# An antibody Fv against a SecDF P1 head subdomain protein

The target was the SecDF P1 head subdomain domain-containing protein from Phycisphaerae bacterium.

Target sequence: MRIRFILILLPLLMLGCNNSTGELFAIKPAWTMKMSGLTHYSLGNGLQIWVQESPIVTATDIKTARFVTDDLGNPAVRITLDPRGAERMSRFTEGHVSQPLAVFVDEALISAPVVTGQIGPDFLVMGLGDKSHAESFAERVGEMDLE

Starting Fv: VH: QVQLQQSGADLVRPGASVKLSCTASGFTFRLFYIHWVKQRPEQGLEWIGRILPKNGETKYAPKFQDKATLTADTSSNTAYLQLSSLTSEDTAVYYCGRGYYLLSWGQGTTLTVSS VL: DIVMTQSQKLMSTSVGDRVSITCKASQIVSNRLAWYQQKPGQSPKPLIYLASRRATGVPDRFTGSGSGTDFTLTINNVQSDDLADYFCLQNSSDPWTFGAGTKLELK

Computed backbone of the complex, before any changes:
């Protein structure tokens, strides 16, 4: 009689595997109501959001990133997504109007803008706080080959 | 998962040099800052400096400018802290940490400088 | 260099209490302030970044507040697992500098 050890392989949680470059930059789905399996964040104004940890786009989806100044003189980064990332963003945001996106830069939740319409390949990342950070981020993820 | 695995404890003589390592996994090493932090019980935590592995750019705290050299090897995903002209003041735990906000830390390496 | 002052080196508390740990910068650091927890024999664990944002996995009972020069880490409903050293860090200007720490212990 042969004894067999059954090795039960637990599925790896997607959170760790999905973050290899997502920690530099990620846009994640978010809602203003509690939902099972989502991560809770409190915003500085008392607003609560629940975030899906699987991102819509990450740094690997960036075609270009450039430092810019918004209309008020605040530092920002203009992101252009590659076609595959742009398609994911566009499809998701078409069905996500009136709910937030969670924007992560350098592992930090920096903003949670509310979607007002379908988002294309080009957008601004705001809320980085200072020119030095925005320039560093754009340089690290911009027009260079991301691997 | 994100991991920063540091080299094991080391015992070295005064006047020597040592090179401590921090090997990364679970993230795109070349695009994240790697910081180094020294901890002694009575002096607390001291930031040594940071490196960006992509281009080797470094910044040092002034007190470590002539003591520490930071390097990174993107082929092995390993950052290094070299300490020169060791004295008893260099006896400490040394941490590496990852990211612009320093939100991931290695387990630390204990360095003992003793004759 | 920006000096980070944690005026209380030791604080005694009881499980269930609310405690506030302060950190004062010698110059304006805006919101570039982080808090770390450290237990004996362990590396520092991030709690708060950008003065008020919780790091991943940090319970809601930890809150950070303040801006400019005066910062507070508040721990609501203290648990025995919260007994540790707490350090602030400014990352507004190089060199980055830490506070000397506040030890939280049971009464």

All structures and binding changes described here were computed predictions, not laboratory measurements.

## CDR-H1 and the light-chain loops

The first variant changed F to M at position 32 of the heavy chain (HC) and, in the light chain (LC), R to T at 32, R to N at 53 and W to Y at 96, numbering each chain sequentially. The calculation favored it over the start, making it the incumbent, or best design so far.

HC F32 had rested against target E23 and L24, whereas methionine reached D106 and E107. LC N53 kept arginine's hydrogen bond to the target L109 backbone, added one to the G44 backbone and lay against L43. LC T32 traded a bond to the target L128 backbone for contact with G129, and LC position 96 still lacked a consistent partner. No substitution could be credited alone.

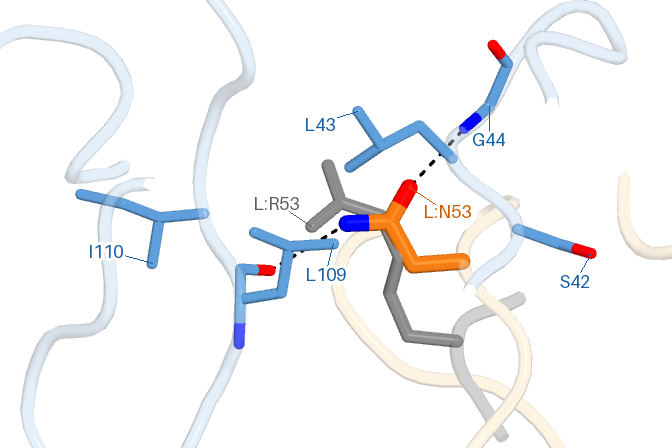
R to N at LC position 53, with the old side chain gray, the new one orange and target residues, including L43, G44 and L109, blue. In every panel, a dashed line is a polar contact in that particular model; the discussion ignores those that don't recur across predictions.

The next variant combined L to S at HC position 31, L to R at HC 103, N to D at LC 31 and Y to M at LC 49. It was strongly disfavored. No reliable binding arrangement emerged, so only the old contacts offered clues. HC L31 had lain against target L24 and M144, and both HC L103 and LC Y49 against A108. Disturbing these largely nonpolar contacts may have been costly.

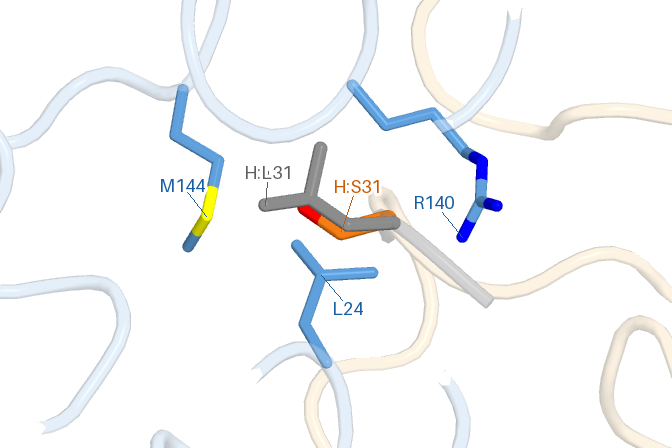
L to S at HC position 31, with target L24, R140 and M144.

F to K at HC position 27 was then joined by L to A at HC 31, Y to H at HC 33 and N to M at LC 91. This variant was favored and became the incumbent. HC K27 reached target S20, where phenylalanine had lacked a partner, and HC V2 and T28 gained contacts with target E23 and T21, respectively. HC A31 still met target L24 and bonded through its backbone to R140. HC H33 lost tyrosine's hydrogen bond to target S136, while LC M91 only grazed D130 and H133. Broader contact with the target's S20–L24 stretch plausibly outweighed the losses.

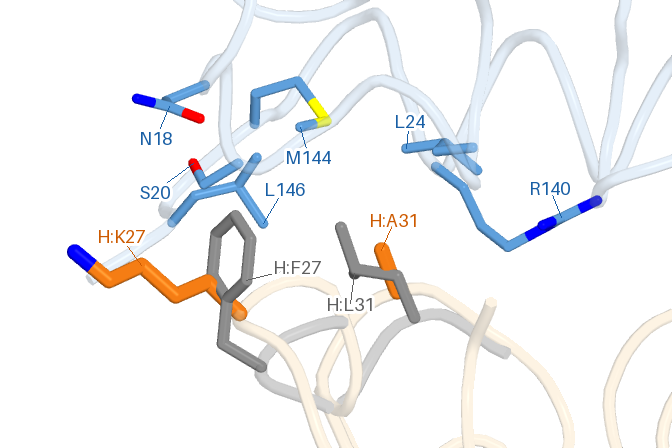
L to A at HC position 31 and F to K at HC 27, with target S20, L24 and R140.

Another variant carried R to V at HC position 30, A to S at HC 31, L to V at LC 50 and S to D at LC 92. The calculation disfavored it. HC V30 lost arginine's hydrogen bond to the target D145 backbone, and HC S31 lost contact with L24. The bond from HC Y101 to the target L128 backbone also disappeared. New backbone bonds, including one between LC D92 and target D130, apparently did not compensate.

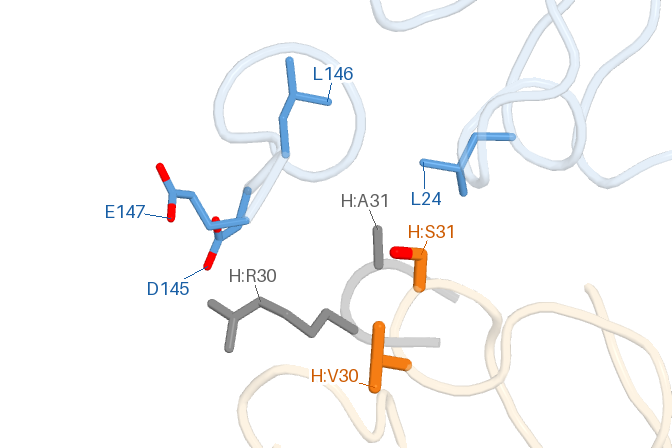
A to S at HC position 31 and R to V at HC 30, with target L24 and D145.

## Positions facing target E23 and S42

G to A at HC position 26 left the prediction essentially unchanged and was not kept. The added methyl group brushed target E23, while HC M32 lost its contact with that residue.

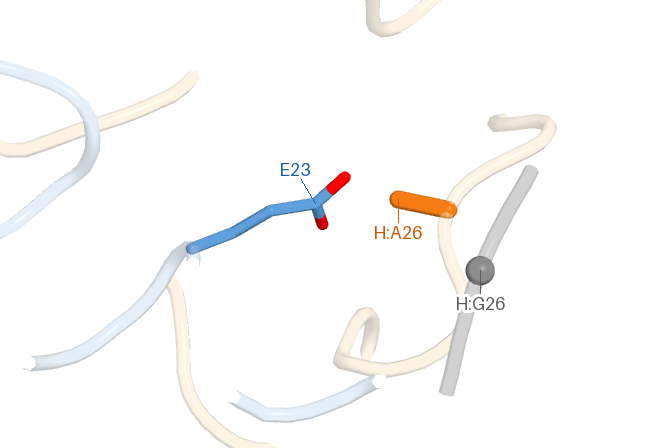
G to A at HC position 26, with target E23.

The calculation was indifferent to R to L at LC position 54, and the incumbent stood. A hydrogen bond to target S42 gave way to packing against the same serine, suggesting that either kind of contact served.

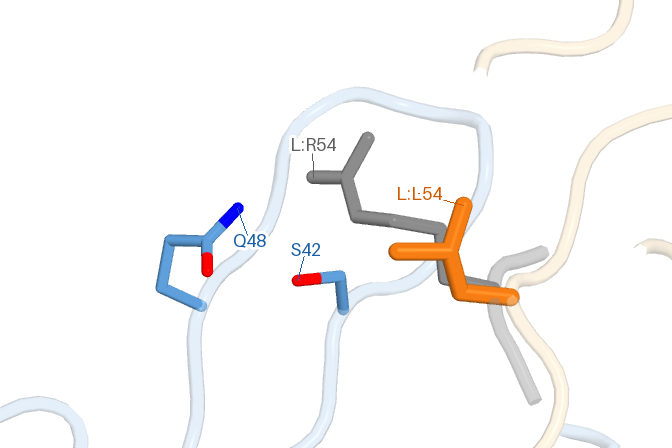
R to L at LC position 54, with target S42 and Q48.

## The acidic patch and the neighboring strands

An HC variant combined R to P at position 30, L to F at 52, R to H at 98 and Y to R at 101. It was heavily disfavored, and the Fv could not be placed with confidence. In the incumbent, HC R98 had sat near the acidic target pair E23 and E107, and HC Y101 had covered A108 and I110. Removing charge from the first site while adding it to the second may have mismatched both.

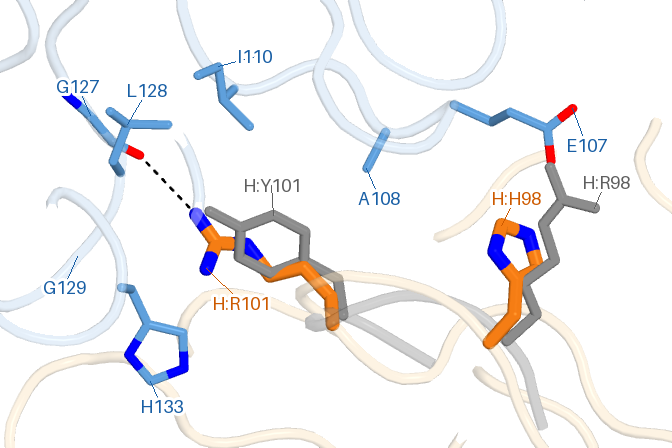
Y to R at HC position 101 and R to H at HC 98, with target E107, A108, I110 and H133.

K to S at HC position 27 came with three LC substitutions: Y to F at 49, L to F at 50 and N to T at 53. The calculation strongly disfavored the set. Neither LC F49, which lacked the tyrosine hydroxyl, nor the shorter LC T53 bonded to the target L109 backbone. HC S27 scarcely reached target S20, and HC Y101 lost its hold on I110 and L128. New packing of LC F50 against target I110 seemed a poor exchange.

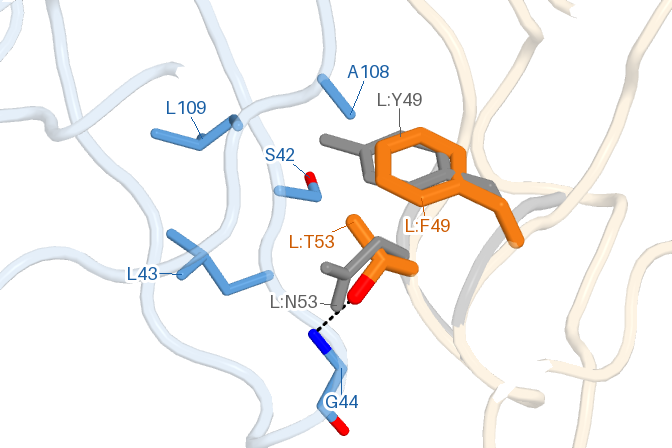
N to T at LC position 53 and Y to F at LC 49, with target L43, G44, A108 and L109.

The following variant changed M to E at HC position 32, Y to R at HC 101, S to R at HC 104 and Y to L at LC 96. It was disfavored by a wide margin. HC R104 formed a salt bridge with target E107, but HC E32 put a negative charge beside E23 and E107, probably causing repulsion. HC R101 kept the bond to the target L128 backbone while giving up contact with D106, A108 and I110.

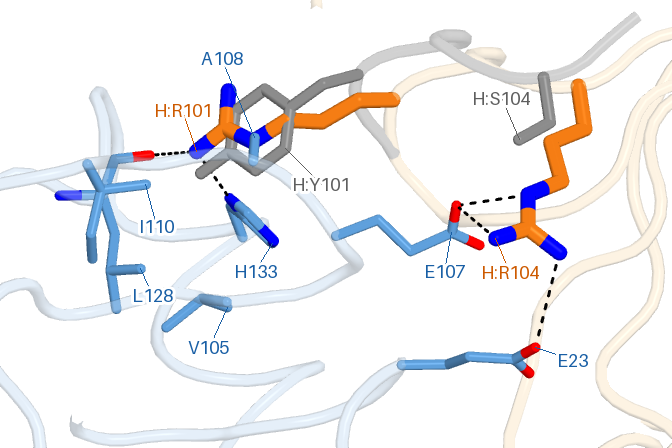
Y to R at HC position 101 and S to R at HC 104, with target E107, A108, L128 and H133.

On its own, M to Y at HC position 32 was disfavored. Tyrosine hydrogen-bonded to the target backbone at G22, E23 and L24, but no longer touched E107. HC V2 and T28 also lost their respective contacts with target E23 and T21. Since phenylalanine had likewise occupied this position in a less favored design, a flexible side chain may have fitted better than a ring.

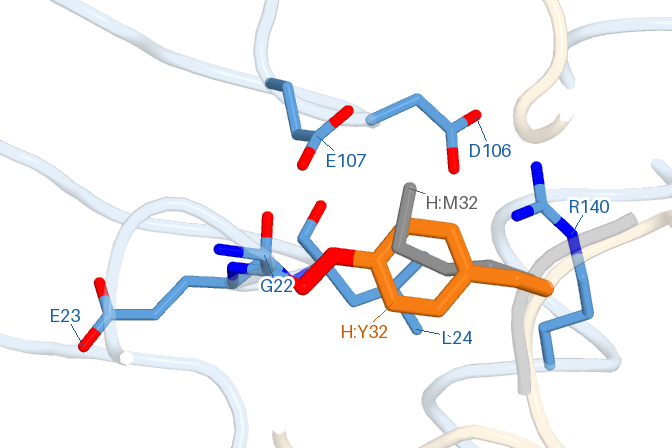
M to Y at HC position 32, with target G22, E23, L24, D106 and E107.

Next came T to S at position 28, L to F at 52, L to R at 103 and S to E at 104, all in the HC. The calculation sharply disfavored this variant. HC R103 made a salt bridge to target E107, but HC E104 replaced serine's hydrogen bond to that residue with a presumably repulsive charge. HC S28 lost target T21, and HC Y101 again lost its bond to L128. HC F52 simply preserved the contact with target R140.

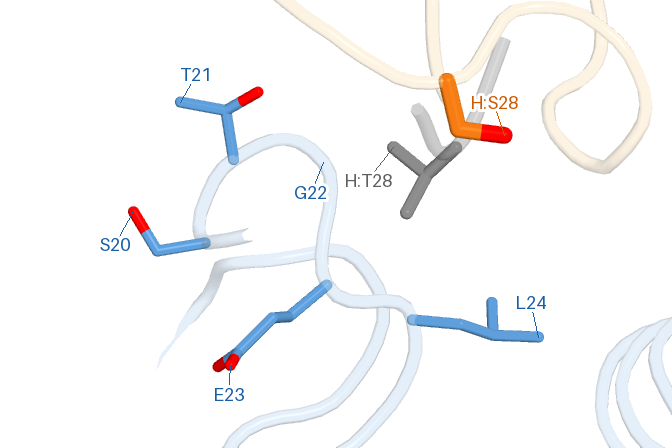
T to S at HC position 28, with target S20 through L24.

R to K at HC position 98 was tried with T to N at LC 32, L to F at LC 50 and N to K at LC 53. The combination was strongly disfavored, although HC K98 formed salt bridges with target E23 and E107. LC K53 bonded to the target backbone at I110 instead of G44 and L109, and no longer touched L43. LC N32 lost target H133, LC F50 moved onto G129, and the bond from HC Y101 to L128 broke. These changes probably outweighed the better charge pairing.

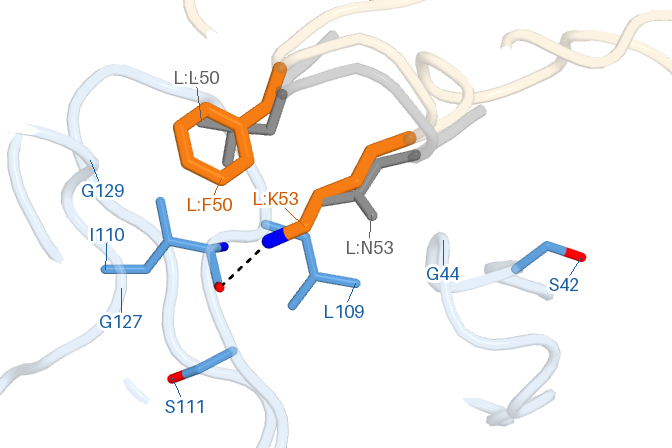
N to K at LC position 53 and L to F at LC 50, with target G44, L109, I110 and G129.

## HC positions 100 and 101 in CDR-H3

A variant with Y to R at HC position 100, S to G at HC 104, S to T at LC 52 and S to D at LC 92 was heavily disfavored. Its modelled placement was too uncertain to interpret. Previously, HC Y100 had lain against target H133 and S136, and HC S104 had bonded to E107. Loss of either the ring or the serine hydroxyl could have contributed.

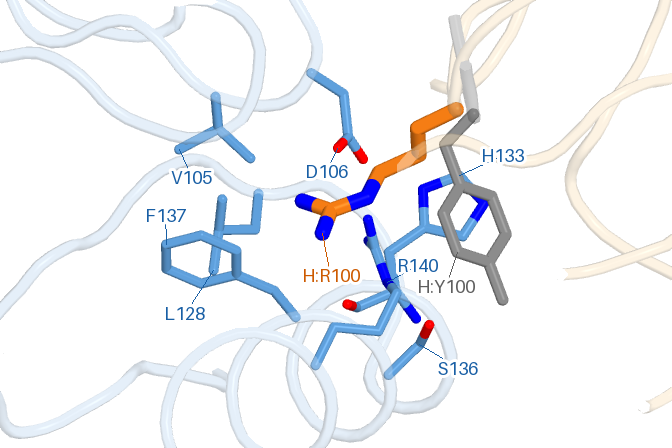
Y to R at HC position 100, overlaid on the earlier design's pose, with target D106, H133 and S136.

Y to F at both HC positions 100 and 101 accompanied Y to G at LC 49 and S to L at LC 52. The calculation disfavored this variant. Both HC rings met target D106 and H133, but F101 had no hydroxyl to offer the L128 backbone. LC G49 gave up target A108 and L109 entirely, and LC L52 only skimmed S42 through G44. The effect of the missing HC hydroxyls could not be separated from these LC losses.

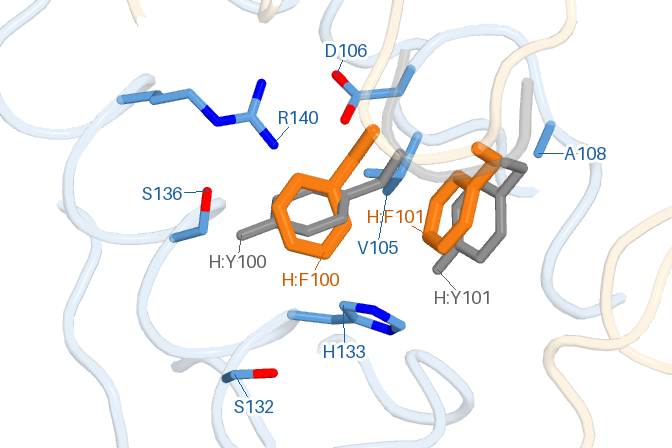
Y to F at HC positions 100 and 101, with target D106, A108, H133 and S136.

Y to L at HC position 101, made alone, was favored and gave a new incumbent. Leucine touched target A108 and I110 only lightly, surrendering tyrosine's broader packing and its bond to the L128 backbone. However, HC Y100 took over that bond, gained contact with target V105 and bonded through its own backbone to D106. The smaller neighbor apparently let HC Y100 settle more fully against the target, offsetting the contacts that HC M32 and S104 lost with E107.

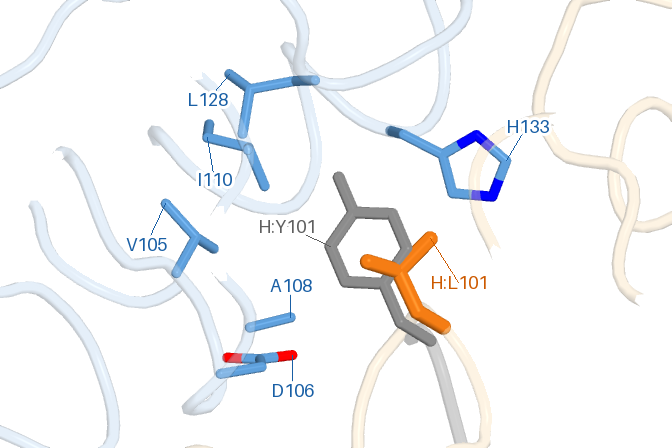
Y to L at HC position 101, with target V105, D106, A108, I110, L128 and H133.

## The assembled interface

This last variant was the best overall, strongly favored over the start and with a confidently predicted interface. It carried forward HC K27, A31, M32, H33 and L101, together with LC T32, N53, M91 and Y96.

Final Fv: VH: QVQLQQSGADLVRPGASVKLSCTASGKTFRAMHIHWVKQRPEQGLEWIGRILPKNGETKYAPKFQDKATLTADTSSNTAYLQLSSLTSEDTAVYYCGRGYLLLSWGQGTTLTVSS VL: DIVMTQSQKLMSTSVGDRVSITCKASQIVSNTLAWYQQKPGQSPKPLIYLASNRATGVPDRFTGSGSGTDFTLTINNVQSDDLADYFCLQMSSDPYTFGAGTKLELK

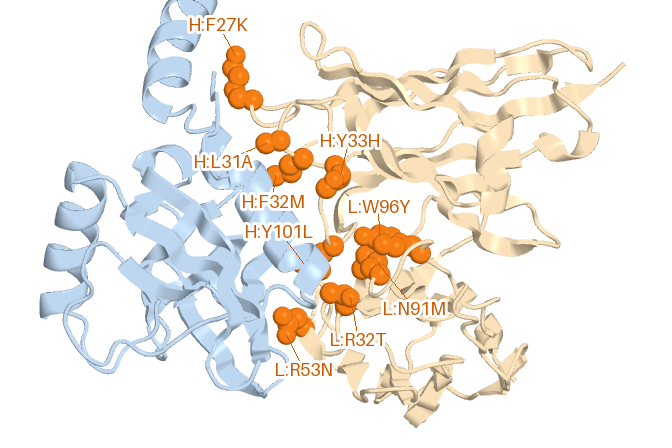
The whole final complex, with the target pale blue, the binder pale orange and side chains that differ from the start as orange spheres.

The predictions favored tyrosine at HC position 100, lying among target V105, D106, L128 and H133, with leucine beside it at HC 101. That leucine was the only substitution shown to help in isolation. A hydrogen bond to the target L128 backbone was lost in several disfavored variants, although keeping it did not guarantee a good result.

Around target E23 and E107, the preferred arrangement was a neutral, flexible methionine at HC 32 and a positive arginine at HC 98, with HC K27, T28 and A31 lining the S20–L24 stretch. Along the target strands, the calculation favored side chains that both packed and bonded to backbone: LC Y49 at L109, and LC N53 at L43 and G44. LC position 54 tolerated either arginine or leucine.

The predictions argued against tyrosine at HC 32 and, less certainly because the substitutions came in groups, against glutamate at HC 32 or 104, arginine at HC 100, 101 or 103, and replacement of LC Y49, L50 or N53. A new salt bridge or hydrogen bond did not by itself improve predicted binding, so each was best weighed against what the neighboring residues gained or lost.